Nanobody substitutions against a Spirochaetota response regulator domain

The surface that this nanobody covered was mostly one helix, where an isoleucine and a proline lay among charged side chains, together with neighboring loops and a phenylalanine from another helix. It belonged to a response regulatory domain-containing protein from Spirochaetota. All structures and binding effects described here were predicted by computation, and none was measured.

Target sequence: MTKSYLYRKILIIEDDEIFLKPLVKFLTTNQFQVNIANNALTGIDLQDNIKFDIIITDLRMEGMSGAEAITKISAKYPDSKIIVVSGFVKEDEEFKQIKNNTQVCAVYEKPVDFNELLDKIKESL

Starting nanobody: QVQLQESGGGLVQAGGSLRLSCAASGNIFSLDVMGWYRQAPGKEREFVAGIDDVGASYADSVKGRFTISRDNAKNTVYLQMNSLKPEDTAVYYCAAVDTEDWKTYWGQGTQVTVSS

Numbering ran sequentially along each chain, without any antibody scheme. At the start, the binder's V33, V97 and W102 surrounded target P22, while its framework residues Y37 and F47 lay against target D16 and I18. Binder D32 and D52 formed salt bridges with target K25 and K21, respectively. Each variant was built on the running best, initially this design, and compared with it.

1. The opening variant was V33I/V54D. In the binder's CDR1, V33 had rested on target I18 and P22, while V54 in CDR2 had no steady contact. Predicted affinity rose, and this became the running best. I33 kept both partners and also reached target E17, and D54 grazed target K21. A slightly longer branched side chain may have filled the space better, and an acid suited the nearby lysine, but their contributions could not be separated.

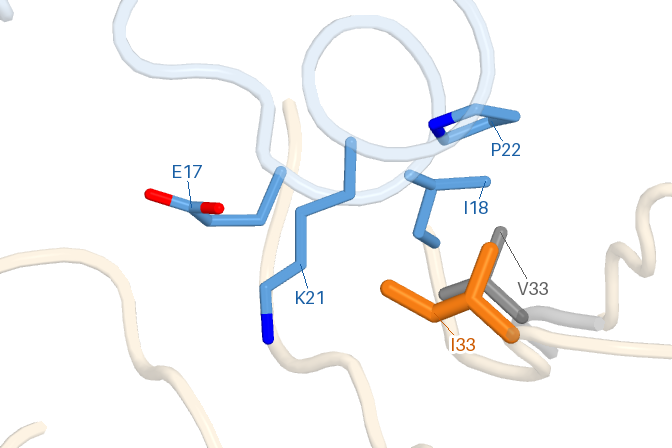
V33I beside target E17, I18, K21 and P22, with the old side chain in gray, the new one in orange and target residues in blue. Each close-up shows one of several predicted models, with close polar atoms joined by dashes; only those that persist from model to model count as bonds in the text.

2. D32L/G35R changed two CDR1 residues: D32, the salt-bridge partner of target K25, and G35, which had only brushed target I18. The result was a large predicted loss, and the running best stayed. The variant could not be placed on the target with confidence. Leucine removed a charge pair, and arginine probably needed more room than the glycine site offered, so either could have been responsible.

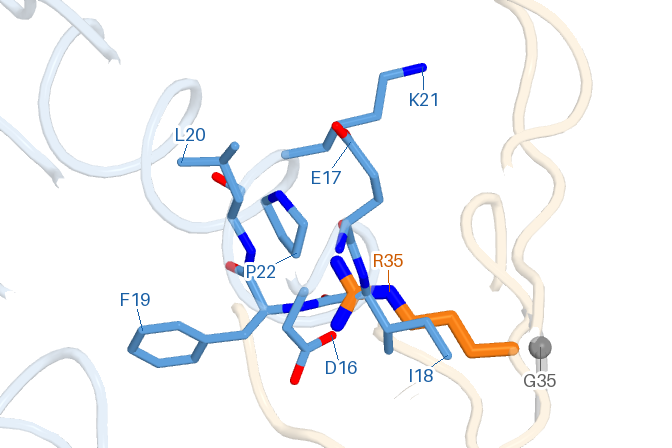
G35R overlaid on the earlier pose, near target D16, I18 and F19.

3. A95V/W102F moved to CDR3, where A95 had lightly touched target I18 and W102 had spread across target P22, K25, F26 and F114. Predicted affinity fell, and neither substitution was kept. V95 now packed against I18, but F102 lost P22 while retaining the other partners. Binder D60 also came close to target E62, a like charge. The smaller ring plausibly failed to span the patch, although the repulsion or the valine may have contributed.

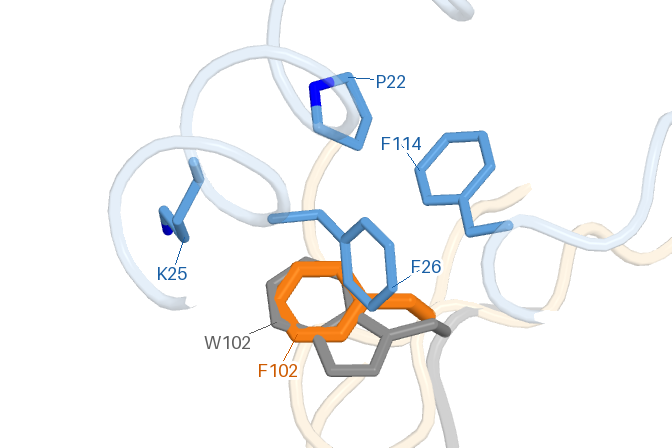
W102F with target P22, K25, F26 and F114.

4. L31I/D32F returned to CDR1. L31 had made no steady contact, and D32 still paired with target K25. This brought a predicted gain and a new running best. F32 lay across target K21, P22 and K25, while I31 stayed out of contact and binder I33 lost its touch on target E17. Lysine has a long hydrocarbon stem beneath its charge, and a ring covering those stems and the proline may have been worth more than an exposed salt bridge. The contacts pointed to F32, though it was not tested alone.

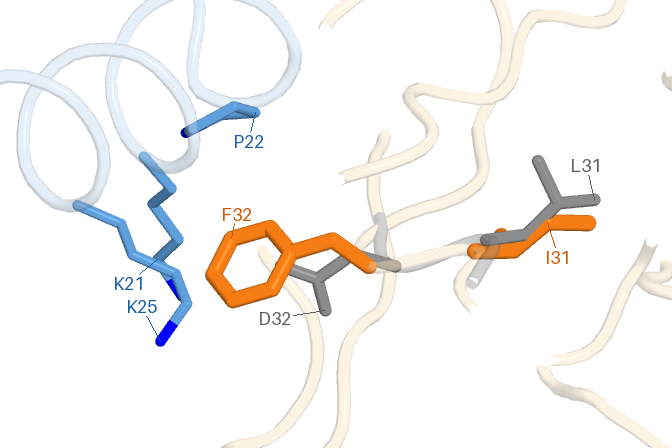
L31I/D32F with target K21, P22 and K25.

5. A56P/E100S altered a CDR2 and a CDR3 residue, neither in steady contact with the target. Predicted affinity was essentially unchanged, so the running best remained L31I/D32F/V33I/V54D relative to the start. The new residues made no steady contact either. Elsewhere, binder D52 settled against target K21 and binder T99 against target K25, without evident benefit. Both substitutions were probably tolerated because they lay outside the interface.

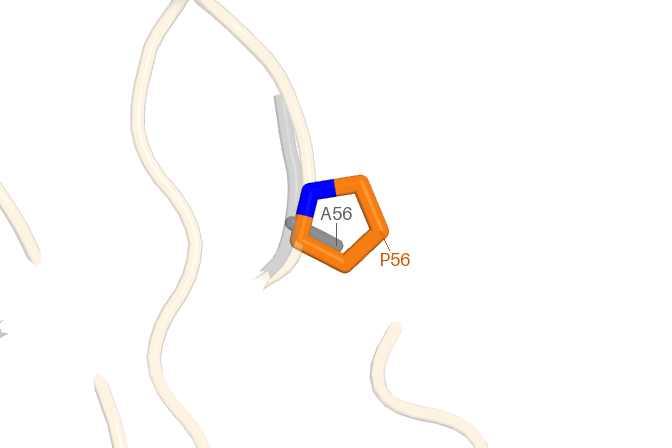
A56P, with no target residue near enough to be drawn.

6. G50Y/D52W put aromatic rings into CDR2, where G50 had grazed target I18 and D52 had formed the salt bridge with target K21. Predicted affinity dropped sharply, and the pair was discarded. No reliable pose emerged. Crowding near I18 and loss of the charge pair were both plausible causes.

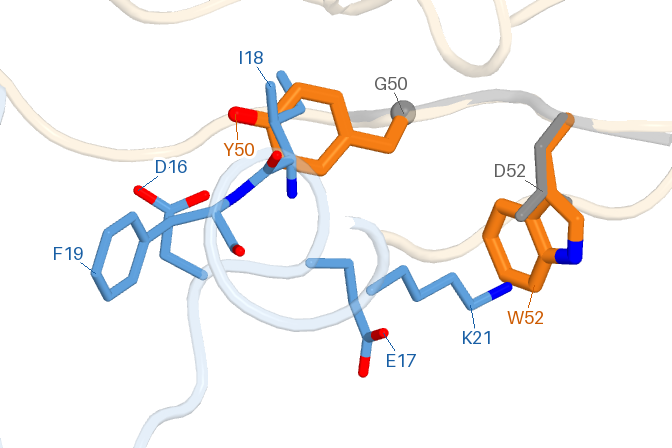
G50Y/D52W overlaid on the earlier pose, near target E17, I18 and K21.

7. F32Y/I33W enlarged two neighbors in CDR1. F32 had covered target K21, P22 and K25, and I33 had sat on target I18 and P22. A large predicted loss followed, leaving the running best in place. The binding arrangement was too uncertain to assign contacts. Tyrosine added only a hydroxyl, whereas tryptophan added a double ring close against the helix, which made it the likelier suspect on chemical grounds.

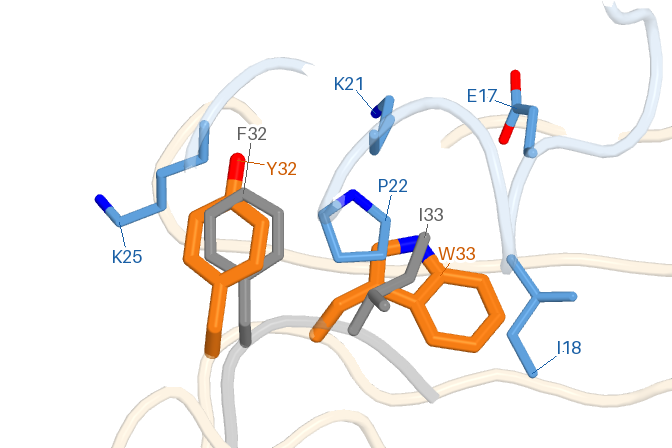
F32Y/I33W with target I18, K21, P22 and K25.

8. G50I/V97L added hydrocarbon at binder G50, which had just reached target I18, and at V97, which had packed against target P22. Predicted affinity fell steeply, and the variant was set aside. It had no dependable pose. Hydrophobic side chains suited these partners in principle, but the space beside them may already have been full.

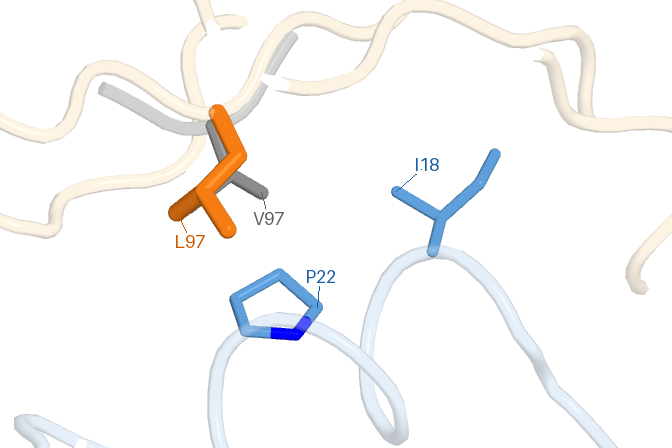
V97L overlaid on the earlier pose, beside target I18 and P22.

9. G35E/S57R introduced charges at binder G35, beside target I18, and at S57 in CDR2, which had leaned on target E17. The predicted loss was large, and the running best held. No convincing complex was modelled. Arginine might have paired with E17, but glutamate at position 35 would have put bulk and charge against a hydrophobic residue, perhaps outweighing any such benefit.

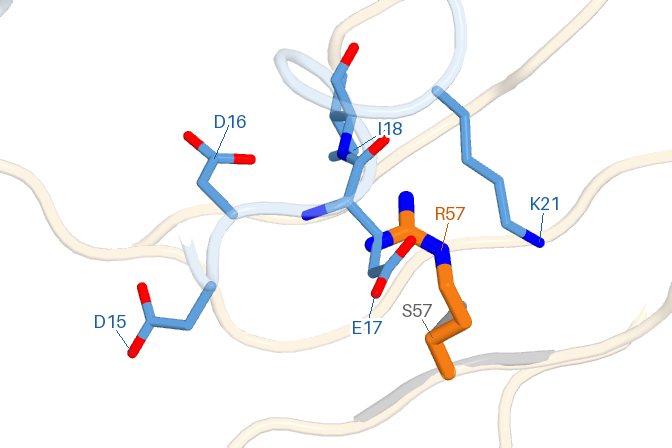
S57R overlaid on the earlier pose, near target D16, E17 and K21.

10. G35L/W102L placed leucine both at the glycine grazing target I18 and at the tryptophan spanning target P22, K25, F26 and F114. Predicted affinity was far lower, and neither change was carried forward. The pose was again uncertain. Leucine may have been too large for the first site and too small for the second. Position 35 had now featured in losses with a nonpolar residue as well as charged ones, suggesting a problem of size.

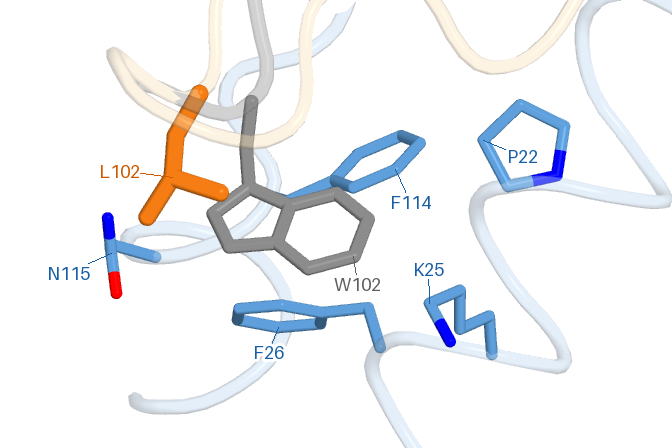
W102L overlaid on the earlier pose, with target P22, K25, F26 and F114.

11. I33L/W102F made two conservative changes. Binder I33 had contacted target I18 and P22, and W102 had covered the patch from target P22 to F26, K25 and F114. The pair produced a large predicted loss and was dropped. No pose could be trusted. W102F had retained a pose in variant 3, so leucine's different branching may have added to the damage, with both substitutions disturbing the packing around P22. The other residues differed between those variants, however, which limited the comparison.

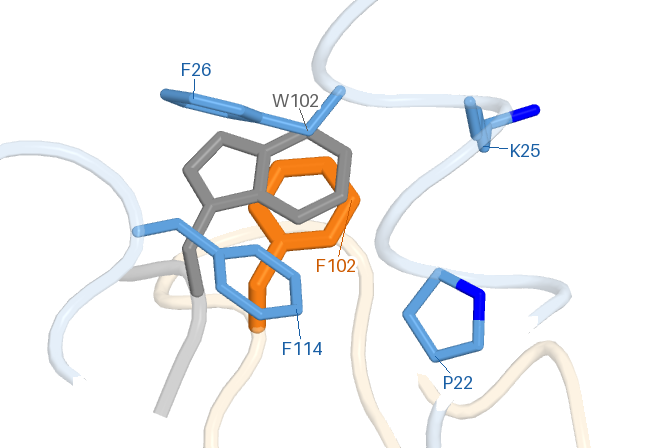
W102F beside target P22, K25, F26 and F114.

12. F32Y/G35Y put tyrosines in place of the binder's ring over target K21, P22 and K25 and its glycine near target I18. Predicted affinity fell a long way, so the running best was retained. The variant lacked a well-defined pose. A ring at position 35 fitted the crowding explanation. Tyrosine at 32 remained hard to judge, because both of its appearances came alongside a much bulkier substitution.

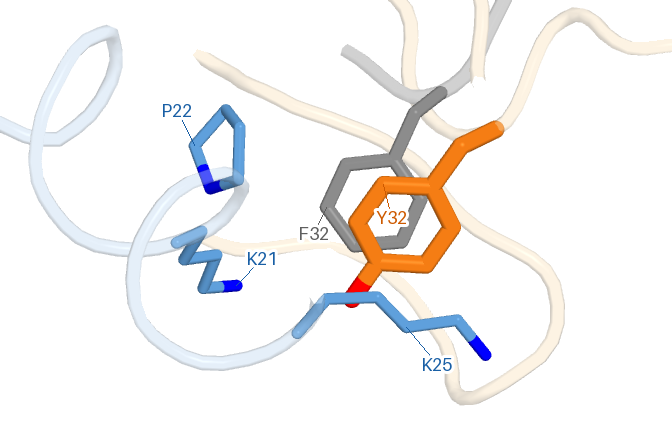
F32Y with target K21, P22 and K25.

13. G35D/T99S changed two lightly engaged binder residues: G35 had skimmed target I18, and T99 in CDR3 had skimmed target K25. Another large predicted loss resulted, and the pair was not kept. Its position on the target was unresolved. Since T99S removed only a methyl group, suspicion fell on the aspartate. Even a short side chain may have been too much there, particularly an acid near target D16 and E17.

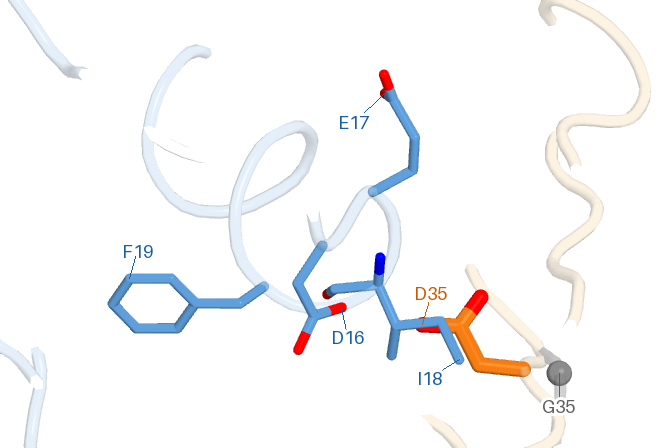
G35D overlaid on the earlier pose, near target D16, E17, I18 and F19.

14. F32M/D54S replaced the binder's phenylalanine on target K21, P22 and K25 and the aspartate that grazed K21. Predicted affinity held about level, and the running best did not change. M32 packed on the same residues as the ring had, and S54 formed a hydrogen bond with K21. This suggested that nonpolar coverage mattered more than aromaticity at position 32, and that position 54 did not require a charge, although opposing effects could have cancelled.

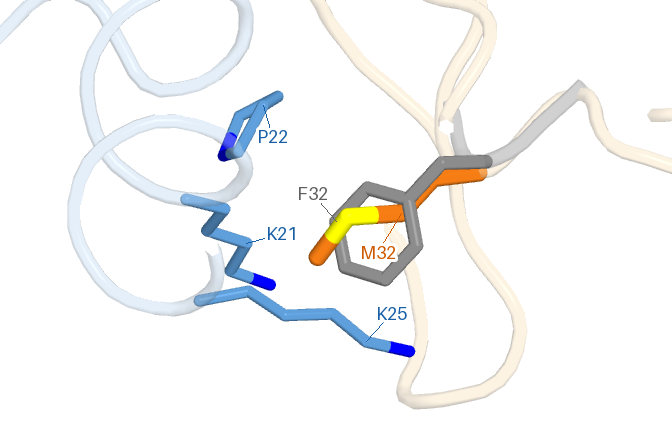
F32M with target K21, P22 and K25.

15. G35R/V97I changed the binder's glycine at the edge of target I18 and its valine against target P22. There was a large predicted loss, and the variant was rejected. This time a pose was obtained, but it had shifted. R35 packed on I18 and hydrogen-bonded to its backbone, I97 still met P22, and binder D54 gained a salt bridge with target K21. Meanwhile binder I33 lost both I18 and P22, and binder Y37 lost its hydrogen bond to target D16. The arginine seemed to have made room by displacing the binder, gaining contacts at the expense of more useful ones.

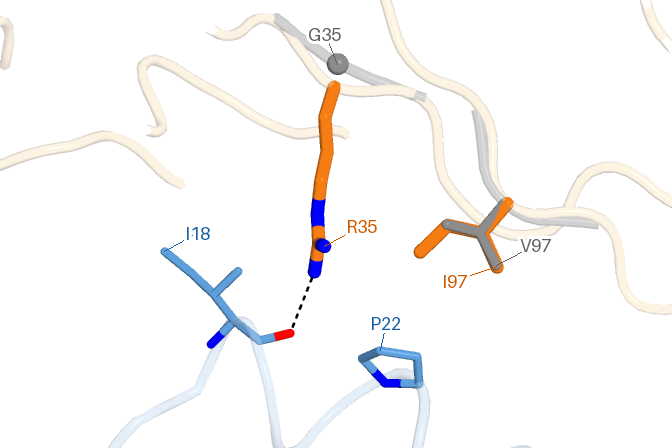
G35R/V97I near target I18 and P22, with the old binder overlaid on the new pose.

16. F32K/D52N altered the binder's charge at two sites. F32 had lain over target K21, P22 and K25, and D52 had paired with K21. Predicted affinity fell heavily, and the running best stood. No credible pose was found. The variant added a positive charge beside the target's lysines and removed a negative one, so unfavorable electrostatics was a reasonable inference.

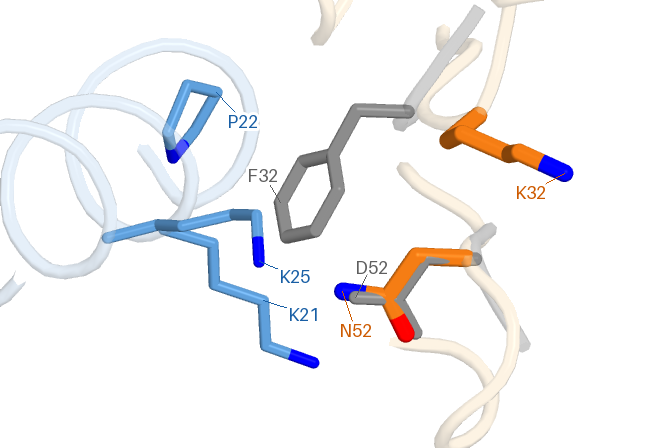
F32K/D52N overlaid on the earlier pose, with target K21, P22 and K25.

The best design overall was variant 4, carrying L31I/D32F/V33I/V54D. It showed a large predicted gain over the start, and its interface was modelled with confidence.

Final nanobody: QVQLQESGGGLVQAGGSLRLSCAASGNIFSIFIMGWYRQAPGKEREFVAGIDDDGASYADSVKGRFTISRDNAKNTVYLQMNSLKPEDTAVYYCAAVDTEDWKTYWGQGTQVTVSS

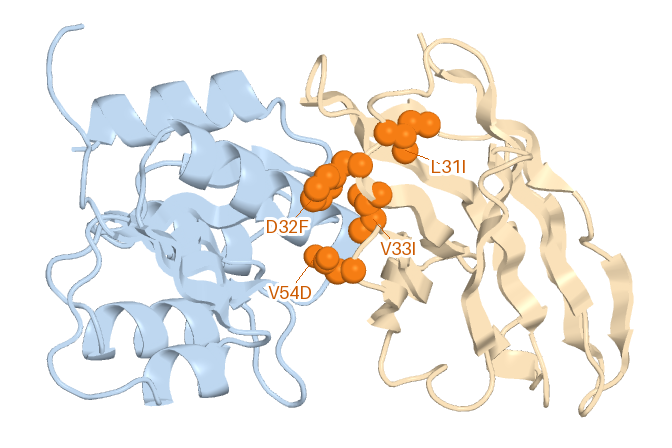
The final complex, with the target in pale blue, the binder in pale orange and side chains that differ from the start as orange spheres.

The predictions favored a close nonpolar fit around target I18 and P22. On the binder, that meant phenylalanine or perhaps methionine at 32 across the lysine stems and proline, isoleucine at 33, valine at 97, and tryptophan at 102 reaching target F26 and F114. Polar contacts bordered this core: binder D52 paired with target K21, and binder S57 lay against target E17. The framework also carried part of the interface, with Y37 hydrogen-bonded to target D16, F47 on target D16, E17 and I18, and E44 engaging target R60 and the backbone of F88. Those framework residues were never varied, whereas binder positions 54, 56 and 100 appeared to tolerate change.

Because substitutions always came in pairs, the cautions remained inferences. The predictions argued most consistently against any side chain at binder G35, and also against bulk at G50, enlarging V97, reshaping I33, shrinking W102, and removing the acid at 52 or placing a positive charge at 32. They favored keeping the glycines that apparently left room for target I18, with hydrophobic side chains of the right shape covering the helix beside it.